Fitting an antibody to a Pseudoalteromonas outer membrane beta-barrel

How does an antibody cover a greasy surface that has charges scattered around it? Burying hydrocarbon is generally favorable, but taking water away from a carboxylate is costly unless a polar partner replaces it. Our target, an outer membrane beta-barrel protein from Pseudoalteromonas, poses this problem with valines and leucines lying among aspartates and glutamates.

The target sequence is: MIFLSGQYQTMGNSDDGVDVDLNWLSAGIGYRTAIGANTDFYGLATYENVELEASYRGSSASNDENGYSLSVGVRSMVSDNIELDGRVGNVDIADESETSFSVGARYYINNNVSLGANYTSLDELDLVSLTARYSF

The starting antibody's heavy-chain and light-chain variable domains are: VH: EVQLVQSGAEVKKPGESLKISCKGSGYFFIASTIGWVRQMPGKGLEWMGIIVFGPGFIRYSPSFQGQVTISADKSITTAYLQWSSLKASDTAMYYCARRNILAKEGEEYWGQGTLVTVSS VL: DIVMTQTPLSSPVTLGQPASISCRSSQSLVDSDGDNLLSWLQQRPGQPPRLLIYKASNRASGVPDRFSGSGAGTDFTLKISRVEAEDVGVYYCMQRLELPLTFGGGTKVEIK

The predicted pose of the binder on its target:
């Protein structure tokens, strides 16, 4: 079964008087197969775009970098409405490659709409994301 | 252990140009800010300027504006500090320092320093 | 520019005794989040600076708990509860609130 995936994440911080904002877009396709009654194994390939904007007192500059990610994962419905997910992969952005590990939980509001939360480890970096999914 | 590696010591004459480097490695470098700090012999620390690596956003201290050029080469994760015409008063130790917006607070890394000697 | 004034210029101390370093800024270092954007750096002889304290009172990774920072607004203090031989060096305060970033003049800690 082929599926589409999209994710958008934003974060910001001030560092030594300069404001830095990060916007991260991921979009791609995957393939999933059942390995149990409630459990799927999947592979996922995504295009990555990371935009950084720095600003100080009305002056700003931005740049974006492109990349890709290849990952595999397992997702399982552990109740009627709750899905758990584990994923491992590799993220290559700006010619820098990092191994990623992610775990997450997703609550299905109905058959079509769900909300999720993920924790992703990228070497020494930790990212928390909130997602919405529409299922056809 | 050294987190940033700076280019080696330089002995120069007044009027010569110079470009010193600060190479980082090890993590999501495009989110790094690199600062340059001067320490004249026997003196304290002076902030020279900063570059936010990904956007190439640069700000100079007013004391150094027009005196030096800060730049970067993203492909080799390296920041540069450059003079077009050195003066004897440029004799100093130069440090680079790095922070990363995605790293934990309280993590800041310093290069080993580059000693620049300018004498006639 | 924010001027940082550090006292004393030199602090000779007997091993195992406390040391206290004062730093005063020409204007408040409190940001919009209520954080005091003052760092303390240590420079041992022949070495680059290293971060000791950030946001006035938080120890950087790997810094011994004999180092503590306190203060707010315009007045800040670094204390070393029991000075060890390895603590010899020059200590700088640094404001991180606005550009240009500025340092105090430094305080030399030495064993007498």
């Amino acid at each position: 079964m082929i599926f589409l995936s999209g994710q958008y994440q934003t974060m910001g911080n001030s560092d030594d008087g300069v404001d830095v904002d990060l916007n991260w877009l991921s979009a791609g396709i995957g393939y999933r197969t059942a390995i149990g009654a409630n459990t799927d194994f999947y592979g996922l390939a995504t295009y990555e775009n990371v935009e950084l904007e720095a600003s100080y007192r009305g002056s700003s500059a931005s740049n974006d970098e492109n990349g890709y990610s290849l990952s595999v994962g397992v997702r399982s419905m552990v109740s009627d409405n709750i899905e758990l997910d584990g994923r491992v992969g590799n993220v290559d952005i700006a010619d820098e490659s990092e191994t990623s590990f992610s775990v997450g939980a997703r609550y299905y509001i109905n058959n079509n709409v769900s909300l999720g939360a993920n924790y992703t480890s990228l070497d020494e970096l930790d990212l928390v994301s909130l997602t919405a999914r529409y299922s056809f | 252990e050294v987190q940033l590696v700076q280019s080696g010591a330089e002995v120069k004459k007044p009027g010569e140009s110079l470009k010193i480097s600060c190479k980082g490695s090890g993590y999501f470098f495009i989110a790094s800010t690199i600062g340059w700090v001067r320490q004249m012999p026997g003196k304290g620390l002076e902030w020279m300027g900063i570059i936010v690596f990904g956007p190439g956003f640069i700000r100079y201290s007013p004391s150094f504006q027009g005196q030096v050029t800060i730049s970067a080469d993203k492909s080799i994760t390296t920041a540069y500090l450059q003079w077009s015409s050195l003066k004897a008063s440029d004799t100093a130790m130069y440090y680079c320092a790095r922070r990363n917006i995605l790293a934990k607070e309280g993590e800041e890394y310093w290069g080993q320093g580059t000693l620049v000697t300018v004498s006639s | 520019d924010i001027v940082m004034t550090q006292t004393p210029l030199s602090s000779p101390v007997t091993l195992g005794q406390p040391a206290s370093i004062s730093c005063r800024s020409s204007q408040s270092l409190v940001d919009s989040d209520g954080d005091n954007l003052l760092s303390w750096l240590q420079q041992r002889p022949g070495q680059p600076p290293r971060l000791l304290i950030y946001k006035a009172s938080n120890r950087a990774s790997g810094v011994p708990d004999r180092f503590s920072g306190s203060g707010a607004g315009t007045d800040f203090t670094l204390k070393i509860s029991r000075v060890e031989a390895e603590d010899v060096g020059v200590y700088y305060c640094m404001q991180r609130l606005e550009l240009p970033l500025t340092f105090g003049g430094g305080t030399k800690v030495e064993i007498k």

Residues are numbered sequentially along each chain. Every structure and every effect on binding here is a prediction model's guess, presumably a reasonable one, and none has been measured.

We begin with light-chain L97Y, in CDR-L3, which is predicted to be harmless but no help. The leucine only grazes target Gly17, and so does the tyrosine, so the larger ring seems to have little to work with. We keep the starting design.

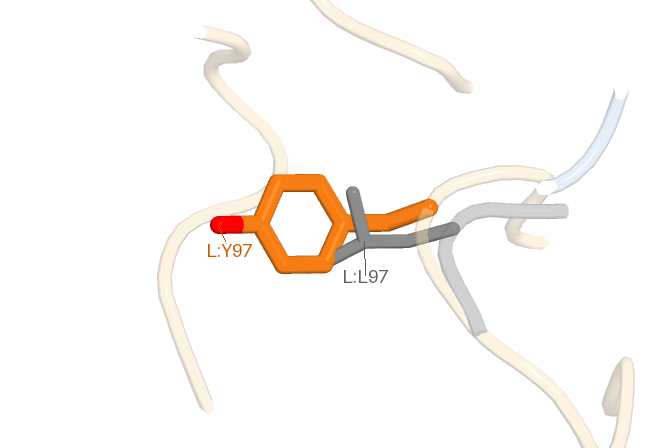
Light-chain L97Y is shown with the old side chain gray and the new one orange; target residues, blue in other close-ups, are too distant to be drawn. The close-ups each come from a single predicted structure, whose polar contacts are dashed; the text follows the consensus of the predictions, so the two can differ.

Round two tries heavy-chain F29W, in CDR-H1, and the design performs about the same in silico. The phenylalanine's backbone hydrogen bonds to target Glu96, whereas tryptophan makes no lasting contact. That bond appears dispensable, but with nothing gained, phenylalanine stays.

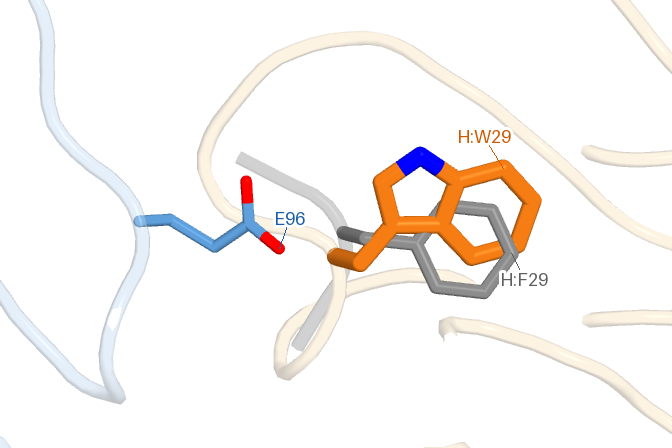
Heavy-chain F29W is shown with target Glu96.

Round three pairs heavy-chain A31F, in CDR-H1, with heavy-chain V52Y, in CDR-H2. The modelled interface improves. Where alanine hardly reaches target Leu52, phenylalanine lies against a hydrophobic patch of target Leu22, Val50, Leu52 and Leu125. The tyrosine keeps the valine's contacts with target Val20 and Ala54, extends to Val18, and hydrogen bonds to the side chain and backbone of Asp15, which loses its bond to heavy-chain Thr33.

Both rings plausibly fill space that smaller residues leave open, and tyrosine's hydroxyl suits a border between greasy and acidic surface. Since they arrive together, we cannot divide the credit. Both go into the best design so far.

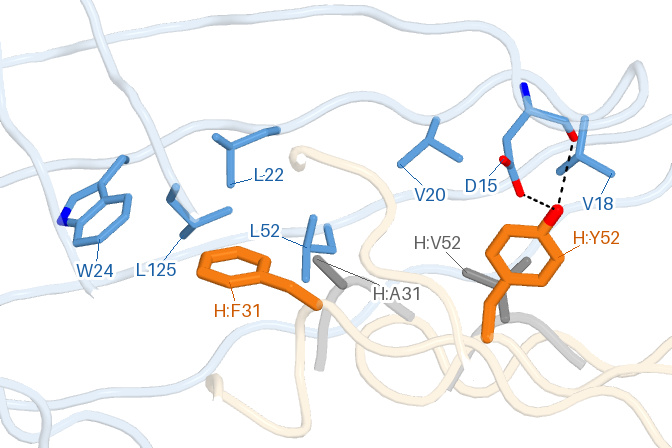
Heavy-chain A31F and V52Y are shown among target Asp15, Val18, Val20, Leu22, Trp24, Leu52 and Leu125.

Next comes heavy-chain F28Y, in CDR-H1, which leaves predicted binding about level. Phenylalanine rests against target Val91, Ile93, Glu96, Ser97, Glu98 and Leu122. Tyrosine covers much of that area and adds hydrogen bonds to target Asp123 and the backbones of Val91 and Glu98. Such bonds may only repay the cost of shedding water, and the substitution is set aside.

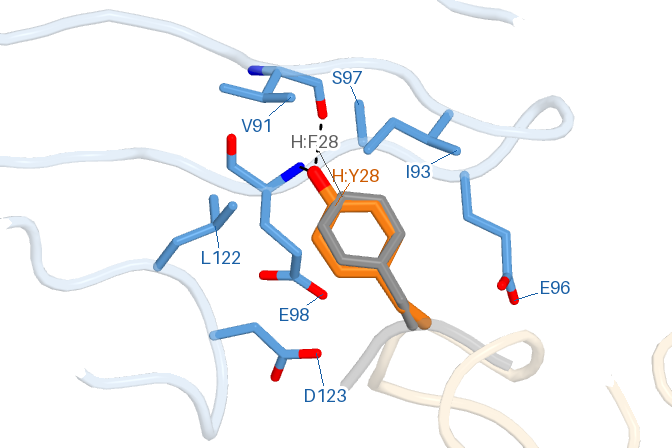
Heavy-chain F28Y appears beside target Val91, Ile93, Glu96, Ser97, Glu98, Leu122 and Asp123.

In round five, heavy-chain P55R, in CDR-H2, underperforms in silico. Proline sits against the target strand at Leu52, Glu53 and Ala54, while arginine merely brushes Asn63. The pose shifts, with heavy-chain Phe53 now meeting that strand. A long, charged side chain is probably a poor substitute for a compact ring in such close quarters, so proline remains.

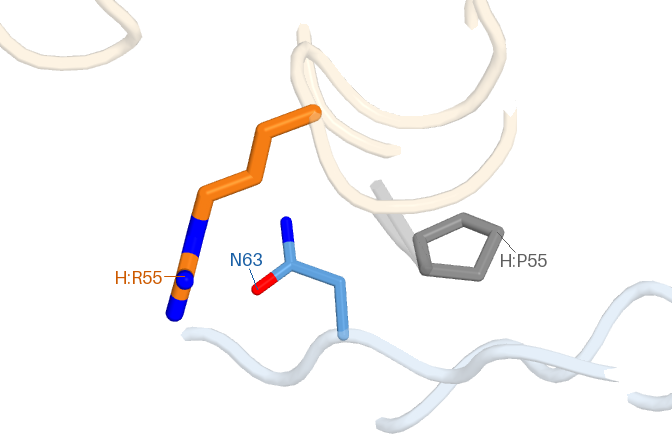
Heavy-chain P55R is shown near target Asn63, with the old binder laid onto the new pose.

Round six brings heavy-chain I101P, in CDR-H3, and the antibody is more likely to bind, by the model. Like isoleucine, proline touches target Val20 and hydrogen bonds through its backbone to Asn13, but it also meets Asp15. Next door, heavy-chain Leu102 gains contact with target Gly12 and Val20. Proline restricts the backbone, so it may hold the loop in a shape that seats this neighbor well. We carry it forward.

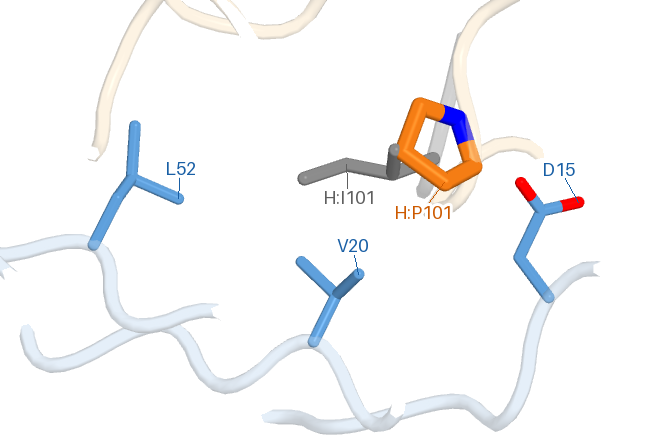
Heavy-chain I101P is drawn with target Asp15, Val20 and Leu52.

With heavy-chain F28L, the modelled interface holds steady overall. Leucine keeps the ring's contacts with target Glu96, Ser97 and Glu98 but gives up Val91, Leu122 and a backbone hydrogen bond to Asp123. Taken with the tyrosine result, this suggests a position that accepts several sizeable side chains. Phenylalanine is retained.

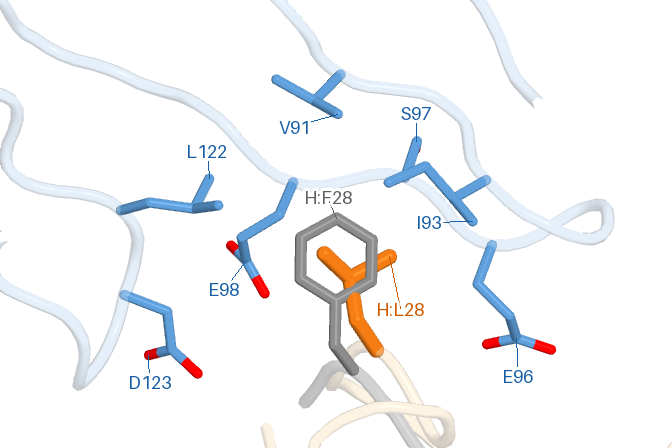
Heavy-chain F28L is shown with target Val91, Ile93, Glu96, Ser97, Glu98, Leu122 and Asp123.

Round eight tests heavy-chain I50M, in CDR-H2, and the prediction is neutral. Isoleucine just skims target Asp16, and methionine finds no consistent partner. Heavy-chain Tyr52 also loses its hydrogen bonds to target Asp15, which hints that they are not essential. We stay with isoleucine.

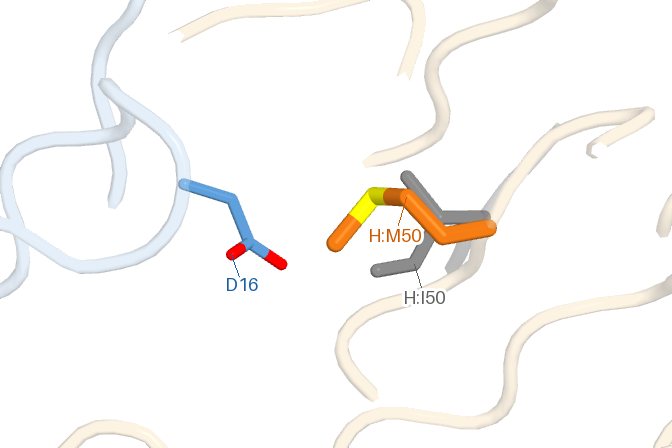
Heavy-chain I50M appears with target Asp16.

Heavy-chain N100I, in CDR-H3, follows, and it roughly ties with the best design so far in silico. Asparagine hydrogen bonds to target Glu124, while isoleucine simply leans on it. Contacts gained elsewhere, including heavy-chain Phe31 with target Leu22, may offset the missing bond. Asparagine stays.

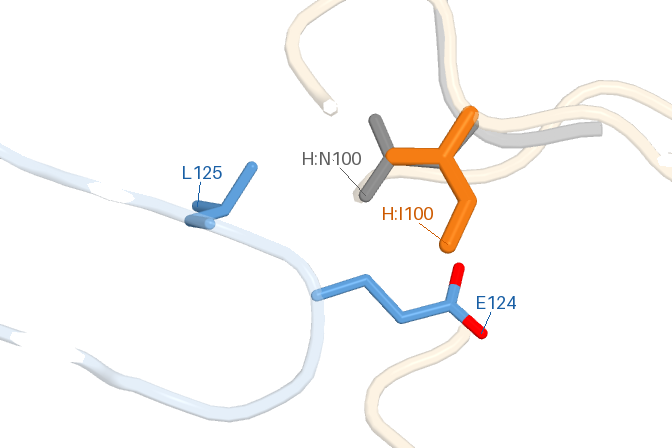
Heavy-chain N100I is shown beside target Glu124 and Leu125.

In round ten, heavy-chain I30Y, in CDR-H1, makes binding about as likely as before, by the model. Tyrosine preserves the isoleucine's contacts with target Leu52 and Glu65, reaches Val50, and hydrogen bonds to the backbones of Val50, Leu52 and Asn63. Meanwhile, heavy-chain Asn100 loses its bond to target Glu124. A richer local network need not improve the whole, and this one is not kept.

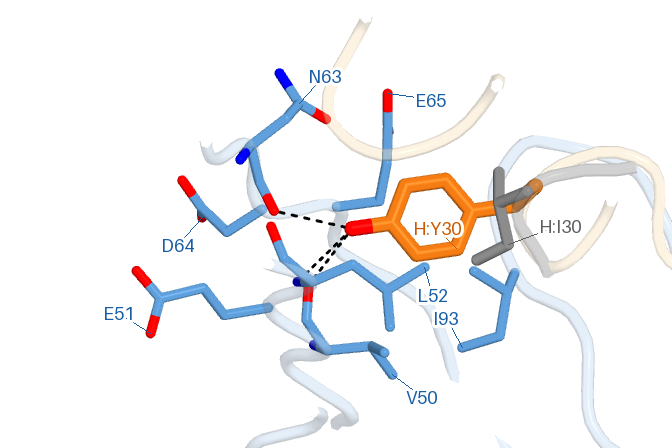
Heavy-chain I30Y is drawn among target residues including Val50, Leu52, Asn63 and Glu65.

Round eleven makes the substitution heavy-chain G106Y, in CDR-H3, which is predicted to be helpful. Neither glycine nor tyrosine holds a contact with the target, so direct interactions do not explain the gain. Nearby, heavy-chain Lys104 forms a backbone-to-backbone hydrogen bond with target Glu124, although heavy-chain Arg99 loses a salt bridge to target Asp16. Replacing a flexible glycine may settle the loop, but that is only an inference. The tyrosine joins the best design so far.

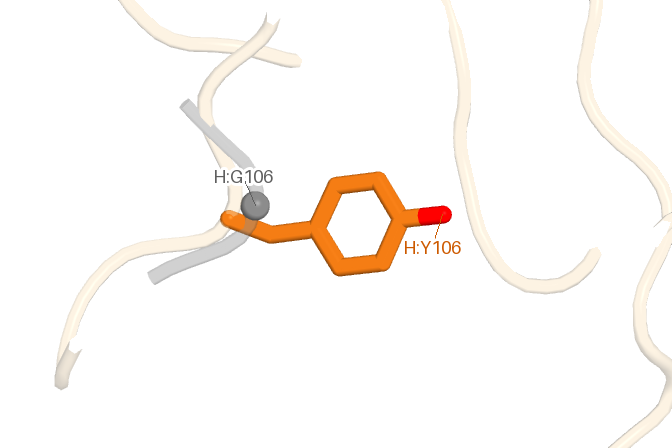
Heavy-chain G106Y is shown with no target residue near enough to draw.

Turning to light-chain L101N, in CDR-L3, we see little change in predicted binding. Leucine rests against target Asp16, while asparagine scarcely reaches it, and the salt bridge from light-chain Arg96 to that aspartate disappears. This edge of the interface seems forgiving. Leucine is kept.

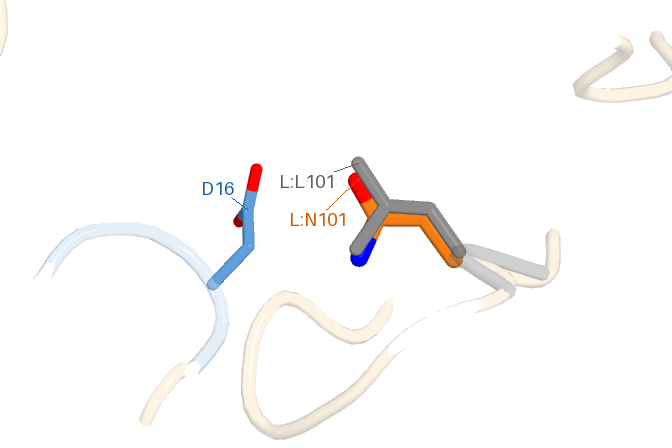
Heavy along the light chain's CDR-L3, the L101N substitution is shown with target Asp16.

Round thirteen combines light-chain R96K and L101I, and the modelled interface neither improves nor deteriorates appreciably. Lysine maintains the arginine's salt bridge to target Asp16, and isoleucine touches that aspartate as leucine does. Both substitutions conserve the chemistry, which fits the result, and neither is adopted.

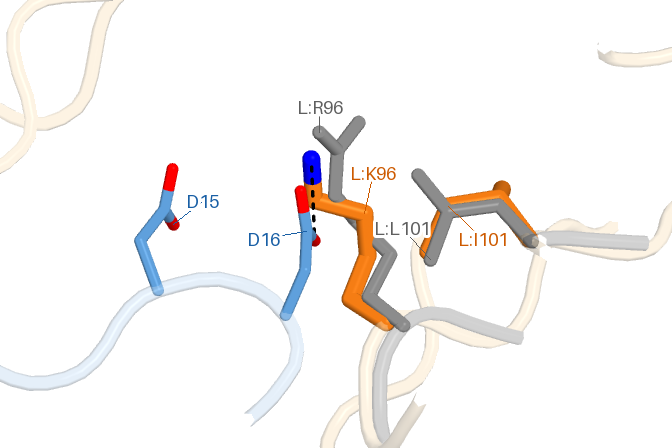
Light-chain R96K and L101I appear with target Asp15 and Asp16.

Light-chain L99V, in the same loop, is predicted to be harmless, without any advantage. Leucine contacts target Val18 and Tyr56 and hydrogen bonds to the latter through its backbone. Valine still touches target Tyr56, but loses Val18 and bonds instead to the backbone of Asp16. It looks like an even trade, and leucine stays.

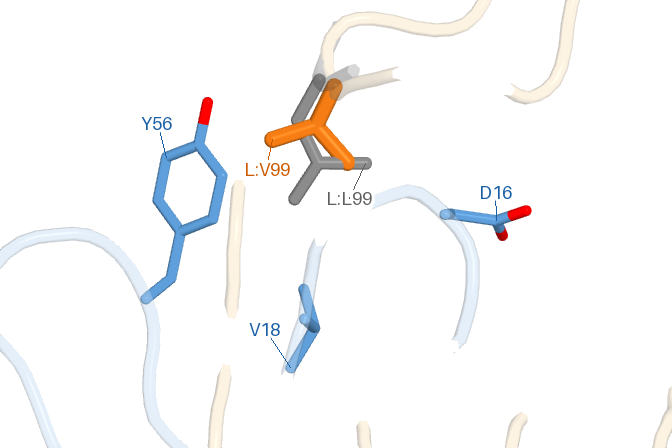
Light-chain L99V is shown with target Asp16, Val18 and Tyr56.

Round fifteen couples heavy-chain Y27N, in CDR-H1, with heavy-chain F57M, in CDR-H2, and performs on a par with the best design so far in silico. Asparagine replaces the tyrosine's glancing contacts with a hydrogen bond to target Glu124. Methionine covers target Val18, Ala54 and Tyr56, but lacks the phenylalanine's reach to Ser55, Ser59, Ser60 and Ala61. The effects may cancel, or both may be small. Neither substitution goes forward.

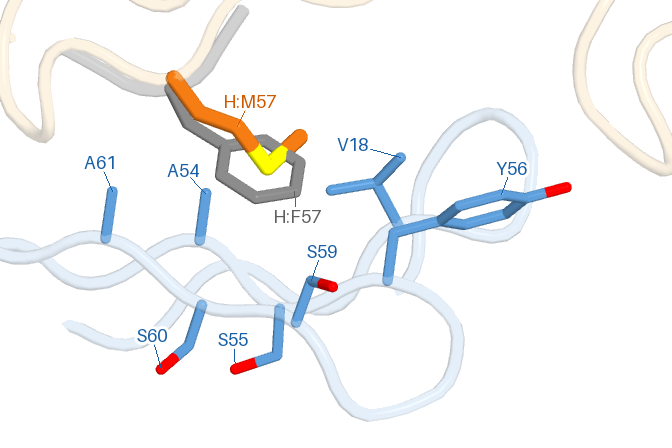
Heavy-chain F57M is drawn with target Val18, Ala54, Ser55, Tyr56, Ser59, Ser60 and Ala61.

Round sixteen combines heavy-chain R99Y and L102G, both in CDR-H3. The modelled interface deteriorates sharply. Tyrosine still hydrogen bonds to target Asp15, but cannot supply the arginine's salt bridge. Glycine abandons the leucine's contacts with target Met11, Gly12, Val20 and Leu22, and only grazes Glu124. Heavy-chain Pro101 also lets go of target Val20. The lost charge pair, the uncovered hydrophobic patch or both could be responsible, and we keep arginine and leucine.

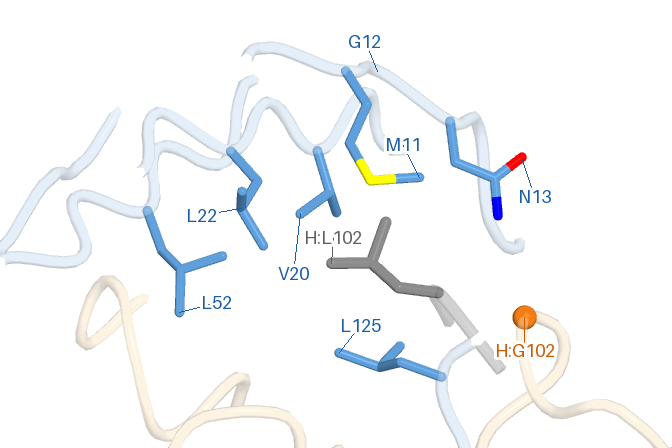
Heavy-chain L102G is shown among target Met11, Gly12, Asn13, Val20, Leu22, Leu52 and Leu125.

The best design overall carries heavy-chain A31F, V52Y, I101P and G106Y, and it far outperforms the start in silico, with a confidently predicted interface.

Its sequence is: VH: EVQLVQSGAEVKKPGESLKISCKGSGYFFIFSTIGWVRQMPGKGLEWMGIIYFGPGFIRYSPSFQGQVTISADKSITTAYLQWSSLKASDTAMYYCARRNPLAKEYEEYWGQGTLVTVSS VL: DIVMTQTPLSSPVTLGQPASISCRSSQSLVDSDGDNLLSWLQQRPGQPPRLLIYKASNRASGVPDRFSGSGAGTDFTLKISRVEAEDVGVYYCMQRLELPLTFGGGTKVEIK

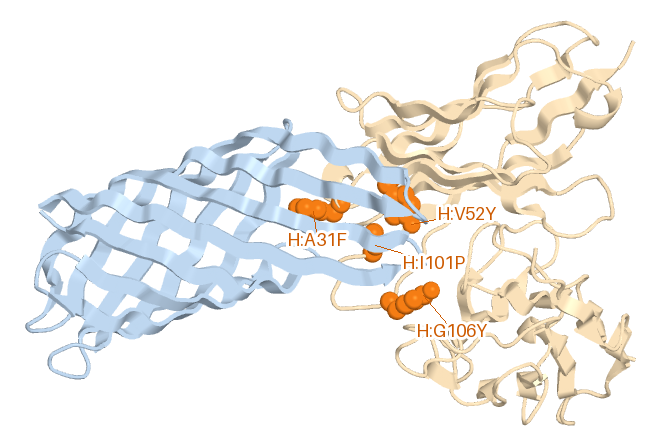
The whole final complex is shown with the target pale blue, the binder pale orange and the side chains that differ from the start as orange spheres.

So what does this target want? The predictions favor broad hydrophobic coverage of its strands, supplied mainly by the heavy chain. That means aromatic rings at heavy-chain positions 31 and 52, tested only as a pair, over target Val50, Leu52 and Leu125 and over target Val18, Val20 and Ala54. It also means compact prolines at heavy-chain 55 and 101, with a hydrophobic side chain such as heavy-chain Leu102 reaching target Met11 and Leu22. Tyrosine is favored over glycine at heavy-chain 106, apparently for indirect reasons.

Around that center, the favored design pairs charges: heavy-chain Arg99, Lys74, Arg98 and Lys104 meet target Asp15, Glu65, Glu124 and Asp126, respectively, while light-chain Arg96 and Glu98 meet target Asp16 and Arg57. Heavy-chain positions 28 to 30 and the light-chain sites tried tolerate variation, and extra hydrogen bonds there bring no clear predicted gain. What the predictions disfavor is a long, charged residue at heavy-chain 55, or removing the positive charge at heavy-chain 99 together with the hydrophobic side chain at 102.